How can a small helical protein cover a greasy patch while satisfying the charges around it? The site on aq_1241, an uncharacterized protein from Aquifex aeolicus, mixes valine, isoleucine and proline with arginines and exposed loop backbone, which need polar partners when water is displaced. Every structure and binding effect described here is computed, with nothing measured.

Target sequence: MKWIFLLLSLLIYSCQELPKKYQTPEGKKILEKYKKQYVKGVVILDDKLKEKIPKGERYLIIAVMKEGSSRPVAVLRVKNPDFPYRFKITGKHKIVPEDFIEGKLMLTARISKEPTAGFKRGDLYGFAQAQAGDEDVKILINQVFEEKEK

Starting minibinder, 71 residues: PSAKETKRFMKRTIKKSKNPKKALNKFAKIIAKLYDKSGGPAGDYYEELFFFLVEIKFDIDDGDFDADDDQ

Backbone model:
Amino acid sequence: MKWIFLLLSLLIYSCQELPKKYQTPEGKKILEKYKKQYVKGVVILDDKLKEKIPKGERYLIIAVMKEGSSRPVAVLRVKNPDFPYRFKITGKHKIVPEDFIEGKLMLTARISKEPTAGFKRGDLYGFAQAQAGDEDVKILINQVFEEKEK
Amino acid sequence: PSAKETKRFMKRTIKKSKNPKKALNKFAKIIAKLYDKSGGPAGDYYEELFFFLVEIKFDIDDGDFDADDDQ
């Protein structure tokens, strides 16, 4: 336990020297996971939905879900986006900093007139599968959200 | 406590914090763990709280989260 605290302290004080924890095979795997904590791509709007884009102020919300998770690990919100919209999601977009953007991912993109995190009736959306570290993910917005309970 | 009461508590605690981002991160860690472990009505409750914290994160990142704001 003392060695873990010392390693963390060295990371804070020096970016040029790797702590002993990260010089081991286990530590190098952790650093590799940190290096691949991102996804890059483009959000494309289906031509059939162009007239359905909310007039006035609107938001694009891109959420990253890990395989087997029911909640996003990372989210990005953009005010008044242009399409195609190029994005890069990194560790700064994580909701819980201790989570990793890793492995198989499901990305959602939606256009809404509401800045909220939840889907609203009339939101335009789409999905894509990806792997952490992918740089050419294409998310096609091709669906309209409908209220199912009414 | 209701989801509405808990959201109000979390927002006020974050607004009063000297470092709202750190306070948000602490709540997000706790709520995410509870959400991950829960199903049914309990899962719905923690889901609502979790996405409320996402909205606060958006506001902080955009610079729209004011500690003195009455909203």

The binder meets the site with helices 2 and 3. Each step makes swaps in the reference, the best design so far, and is compared with it. Target residues are marked as such; all others are the binder's.

What does V54->W + D59->Y do in helix 3? V54 sits against target V75, I95 and A117, and D59 forms a salt bridge with target R77. The pair is predicted to be neutral and is not kept. W54 spreads across target residues 72 to 75, K94 and I95, while Y59 only grazes target P115. Wider packing may offset the lost bridge.

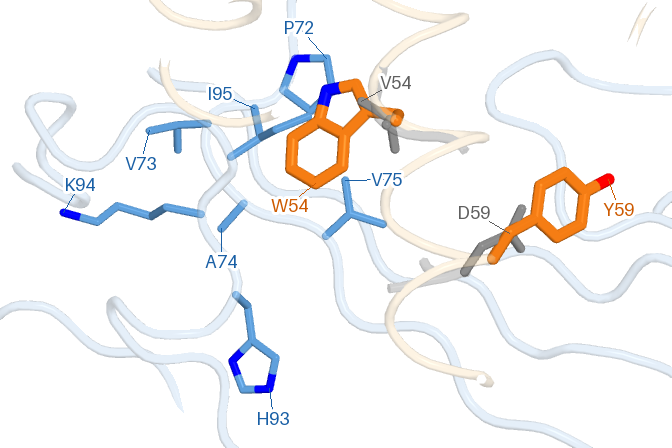
V54->W + D59->Y near target P72, V75 and I95, with old side chains gray, new ones orange and target residues blue. Throughout, dashed lines are the polar contacts of just the one model drawn; the text follows the consensus of the predictions, so the two can differ.

How about V54->Y + F58->I, where the same valine changes along with a ring lying on target V75, R77 and A117? This design is predicted to bind far more weakly. Y54 adds target P72, I58 loses target A117, and A28 leaves target I95. Since tryptophan is tolerated at 54, bulk alone is an unlikely explanation.

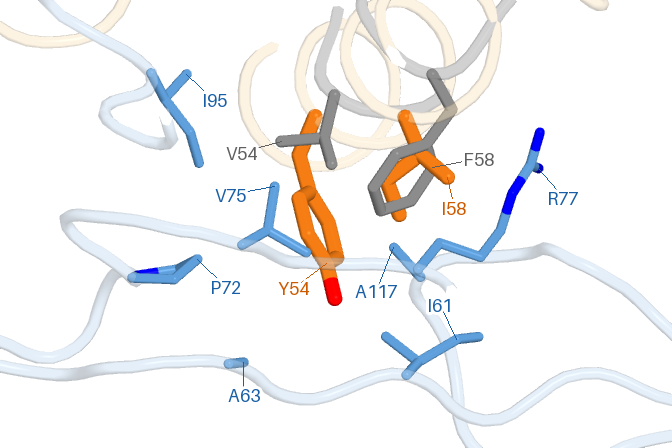
V54->Y + F58->I among target P72, V75, R77 and I95.

What follows from F50->Y + F58->M? F50, also in helix 3, rests on target R71, P72 and I95, and F58 on target V75, R77 and A117. The result is a predicted gain and becomes the reference. Y50 keeps its packing and hydrogen-bonds to target R71 and the backbone of target P72. Flexible M58 additionally reaches target I61, and its backbone bonds to target R77. Either swap could be responsible.

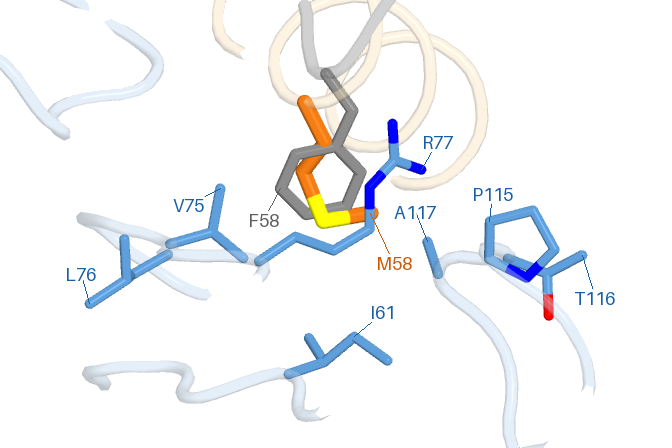
F58->M beside target I61, V75, R77 and A117.

Does L24->H + F51->D matter? L24 in helix 2 has no steady contact, while F51 covers target P72 and A117. Predicted binding is about the same, so the reference stays. H24 brushes target I95 and D51 hardly reaches target A117, suggesting that the ring at 51 is dispensable here.

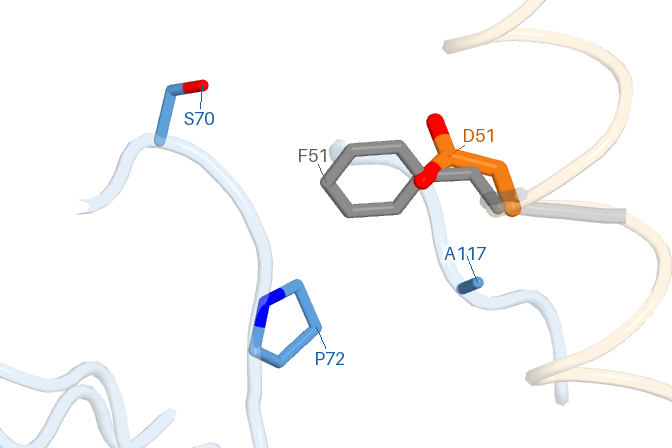
F51->D near target S70, P72 and A117.

What happens with Y50->F + D62->N? Y50 hydrogen-bonds to target R71 and P72, and D62 pairs with target R77. The step is computed to be neutral and is set aside. F50 retains the packing, and N62 hydrogen-bonds to both side chain and backbone of target R77, perhaps making up for the charge pair.

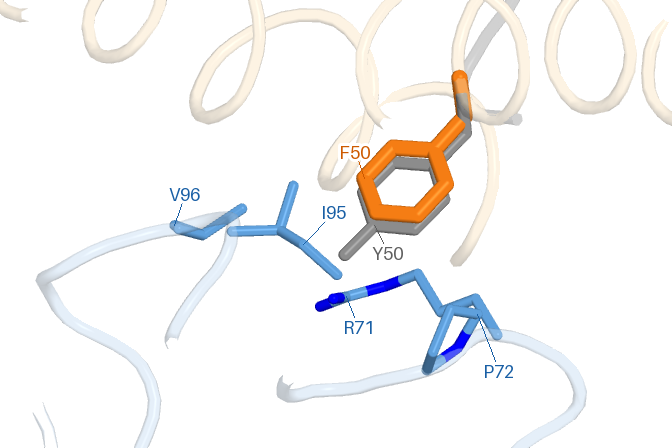
Y50->F against target R71, P72 and I95.

How does helix 2 take A32->N + Y35->L? Both old residues touch target R71, and Y35 hydrogen-bonds to target S70. The variant is predicted to bind worse. N32 gains hydrogen bonds to target R71, but Y50 loses its own, and L35 cannot bond to target S70. The new polar contacts may be a poor trade.

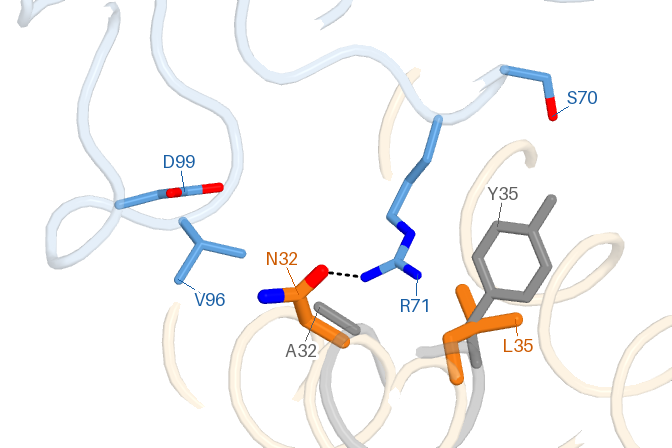
A32->N + Y35->L near target S70, R71 and V96.

What comes of L24->H + E47->R, at two positions without steady target contact? A slight predicted gain carries both into the reference. H24 skims target I95, and R47 in helix 3 finds no lasting partner, so the contacts do not explain the gain.

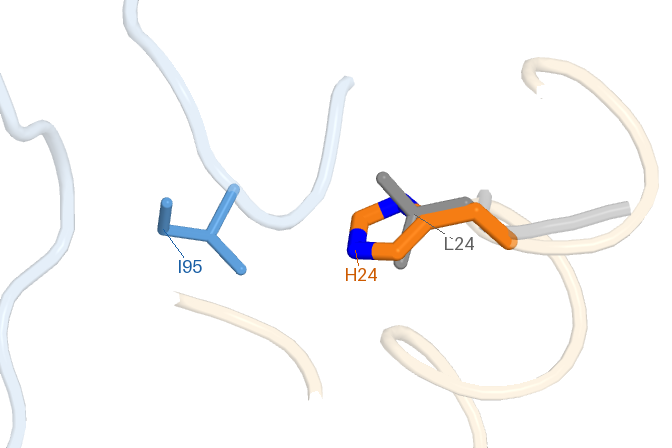
L24->H next to target I95.

What about N25->W + F51->N? N25 in helix 2 touches target P97, and F51 touches target P72 and A117. The combination is computed to be unfavorable. W25 adds target V96 and N51 keeps only target A117, while A28 and Y35 lose packing on target I95 and S70, respectively. Either swap may be shifting helix 2.

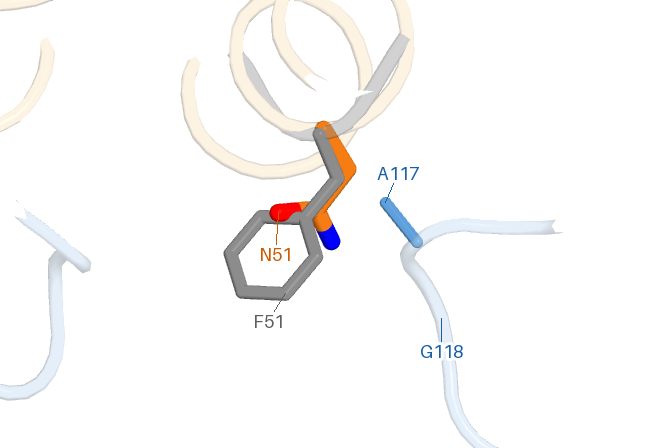
F51->N near target A117 and G118, with the old binder laid onto the new pose.

How does H24->L + P41->A + Y50->F fare? H24 grazes target I95, P41 has no steady partner, and Y50 bonds to target R71 and P72. The trio is predicted to be neutral and is dropped. L24 and A41 make no lasting contact, while F50 adds target V96, possibly offsetting the missing hydroxyl.

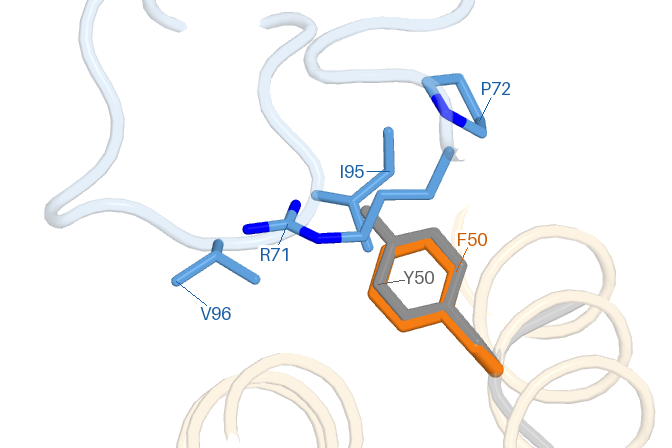
Y50->F beside target R71, P72, I95 and V96.

What does K37->S + D62->F bring? K37 in helix 2 lacks a steady contact, and D62 bridges to target R77. Computed binding hardly moves, and the reference stands. F62 leans on target K79 instead, which suggests that this salt bridge is replaceable.

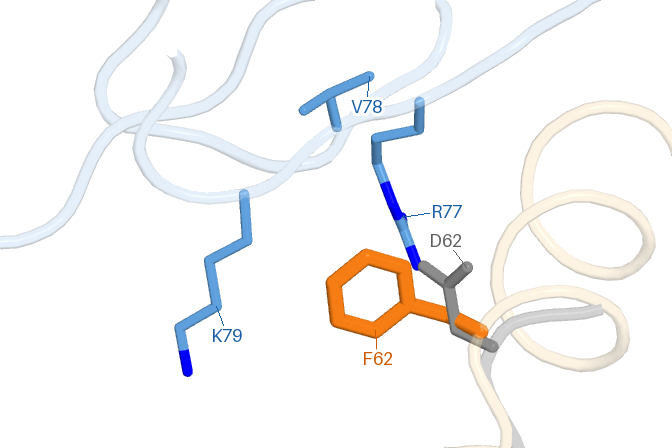
D62->F near target R77, V78 and K79.

Where does Y50->R + M58->Y lead? Y50 lies on target R71, P72 and I95, and M58 on target V75, R77 and A117. The predicted loss is large. The binder cannot be placed reliably, so new contacts are unknown. Charge repulsion from target R71 and crowding at 58 are both plausible.

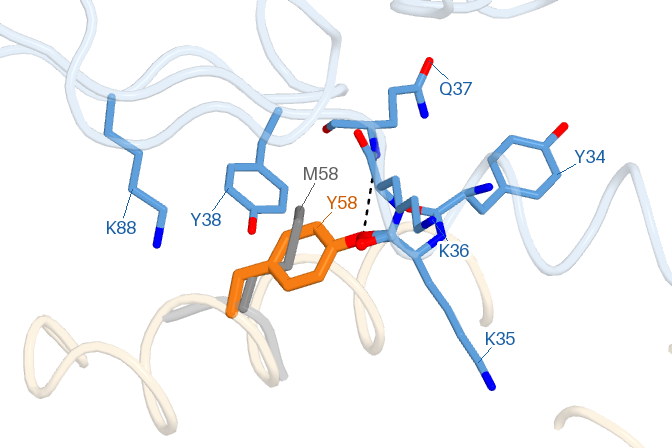
M58->Y near target Y34, Y38 and K88, with the old binder laid onto the new pose.

What is the effect of F51->S + K57->N? F51 covers target P72 and A117, while K57 touches target I95 and hydrogen-bonds to the backbone of target K92. The pair is predicted to be deleterious. S51 scarcely meets target A117, and N57 keeps target I95 but loses the backbone bond, probably being too short. Either loss could contribute.

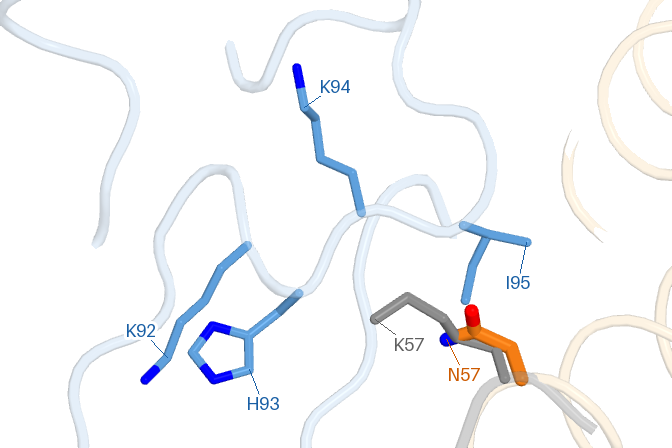
K57->N beside target K92, H93 and I95.

Does P41->E + Q71->D change anything? Neither P41 in helix 3 nor the terminal Q71 steadily touches the target. Binding is predicted to stay level, and neither swap is kept. Both acids also lack partners, which may be why.

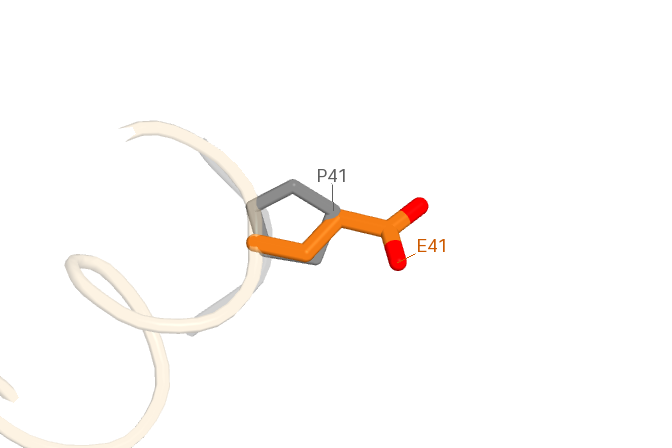
P41->E, with no target residue close enough to draw.

What results from Y50->F + K57->L? Y50 bonds to target R71 and P72, and K57 to the backbone of target K92. This variant is predicted to bind more weakly. Both new residues keep the packing but lose the hydrogen bonds. Because F50 is tolerated elsewhere, losing the lysine is the likelier cause.

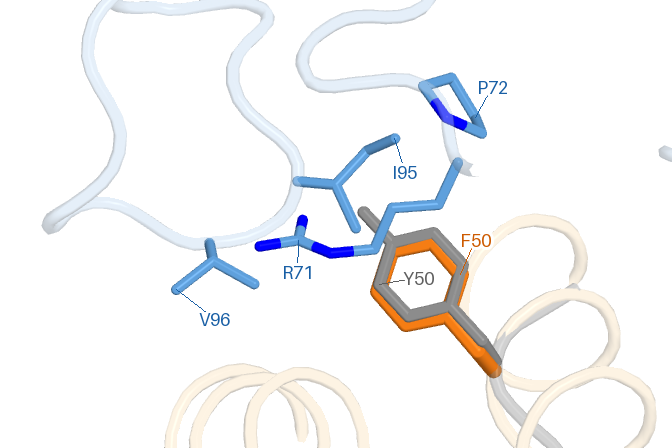
Y50->F among target R71, P72, I95 and V96.

How does N25->D + K37->S + D62->N compare? N25 touches target P97, K37 has no steady partner, and D62 pairs with target R77. The design is predicted to bind slightly more tightly and becomes the reference. D25 stays on target P97, S37 remains free, and N62 hydrogen-bonds to target R77, which gains a salt bridge from D64. That network may help, though no swap is isolated.

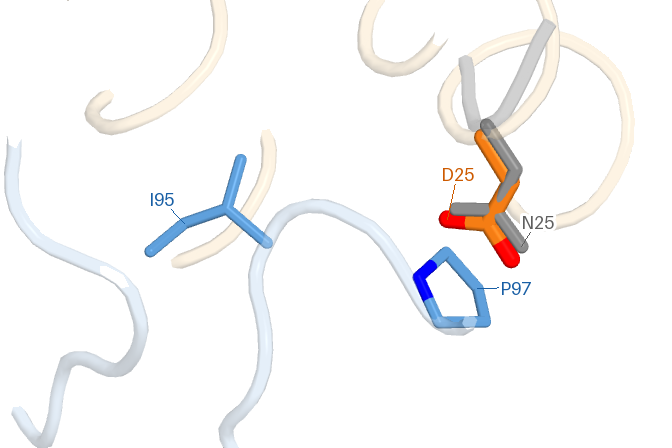
N25->D near target I95 and P97.

What happens under H24->L + N62->D? H24 skims target I95, and N62 bonds to target R77. The step is computed to be neutral, leaving the reference unchanged. L24 makes no steady contact, and D62 regains its bridge to target R77 as D64 loses one. The two arrangements seem roughly equivalent.

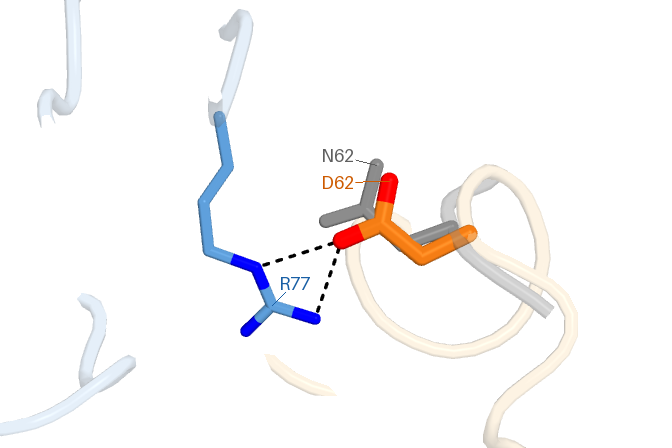
N62->D next to target R77.

What about A28->Y + A32->D + Y50->Q? The alanines sit against target I95 and R71, respectively, and Y50 touches both, plus target P72. This design is predicted to bind far worse. Its placement is too uncertain to read contacts from. Crowding at 28 or losing the ring at 50 could be responsible, as could the charge at 32.

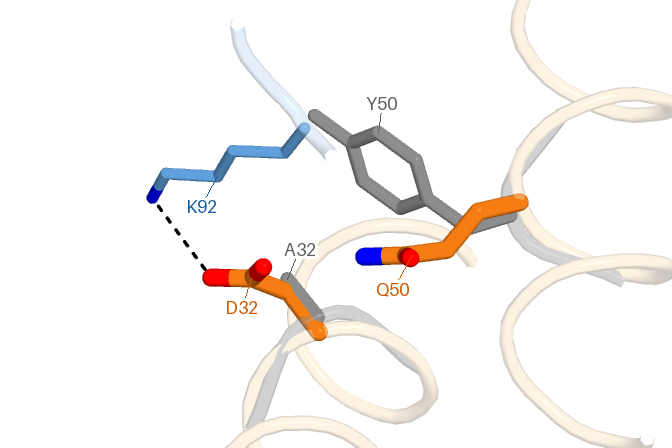
Y50->Q + A32->D with target K92, the old binder laid onto the new pose.

What follows from T6->V + N19->D + Y50->F? T6 in helix 1 and N19 in a loop have no steady target contact, while Y50 bonds to target R71 and P72. Predicted binding is similar, so nothing is carried forward. V6 and D19 stay unengaged, and F50 covers target R71, P72, I95 and V96. The ring appears to matter more than its hydroxyl.

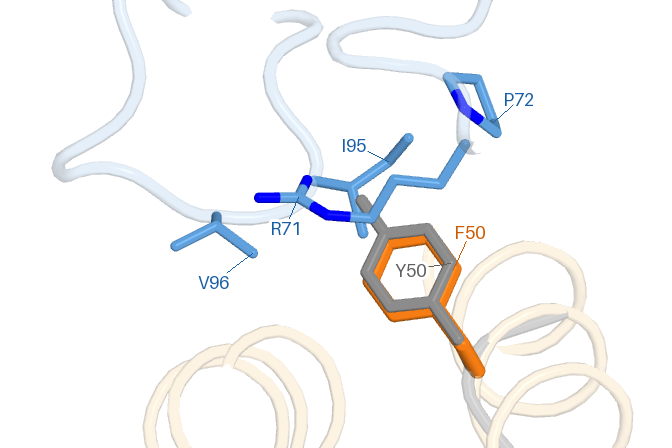
Y50->F against target R71, P72, I95 and V96.

How does Y50->F + M58->N do? Y50 has the same partners, and M58 rests on target I61, V75, R77 and A117. The pair is predicted to be neutral and is not adopted. F50 keeps its packing, while N58 touches only target R77. E55 regains contact with target A117, but the contacts do not fully explain this tolerance.

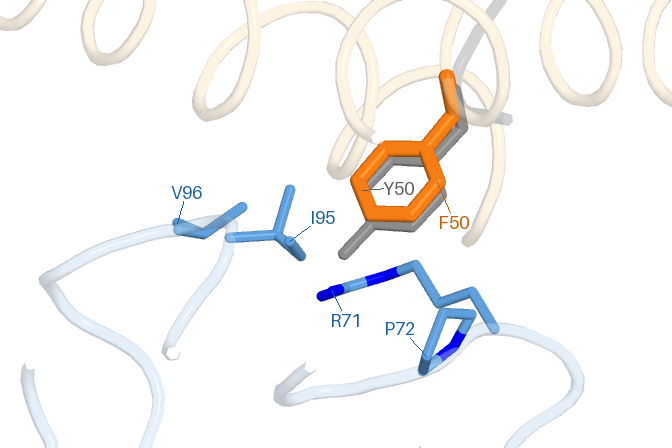
Y50->F near target R71, P72, I95 and V96.

The best design carries L24->H + N25->D + K37->S + E47->R + F50->Y + F58->M + D62->N. It is predicted to bind far better than the start, with a confidently modelled interface.

Final sequence: PSAKETKRFMKRTIKKSKNPKKAHDKFAKIIAKLYDSSGGPAGDYYRELYFFLVEIKMDIDNGDFDADDDQ

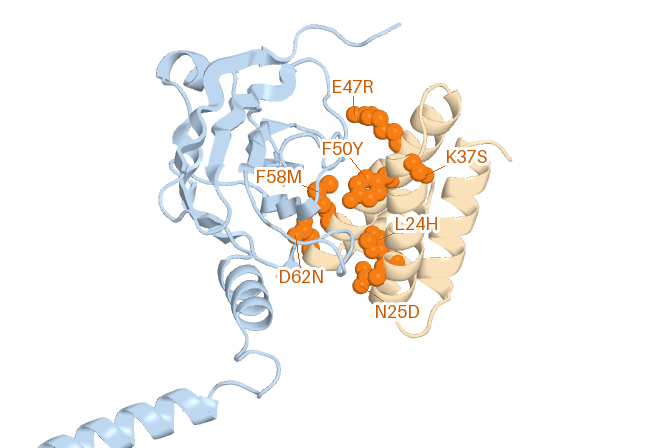
The final complex, target pale blue and binder pale orange, with side chains that differ from the start as orange spheres.

The predictions favor an aromatic ring at 50, tyrosine or phenylalanine, over target R71, P72 and I95, and a nonpolar residue such as valine at 54 against target V75 and I95. Methionine suits 58, though asparagine is tolerated. Around this core, they favor K57 reaching the backbone of target K92, Y35 and D36 engaging target S70 and R71, and acids or amides at 59, 62 and 64 around target R77.

They favor keeping 28 and 32 small, and disfavor designs with arginine or glutamine at 50, tyrosine at 54, isoleucine or tyrosine at 58, or a shorter side chain at 57. Phenylalanine is the safer choice at 51. Each of these cautions rests on swaps made in combination.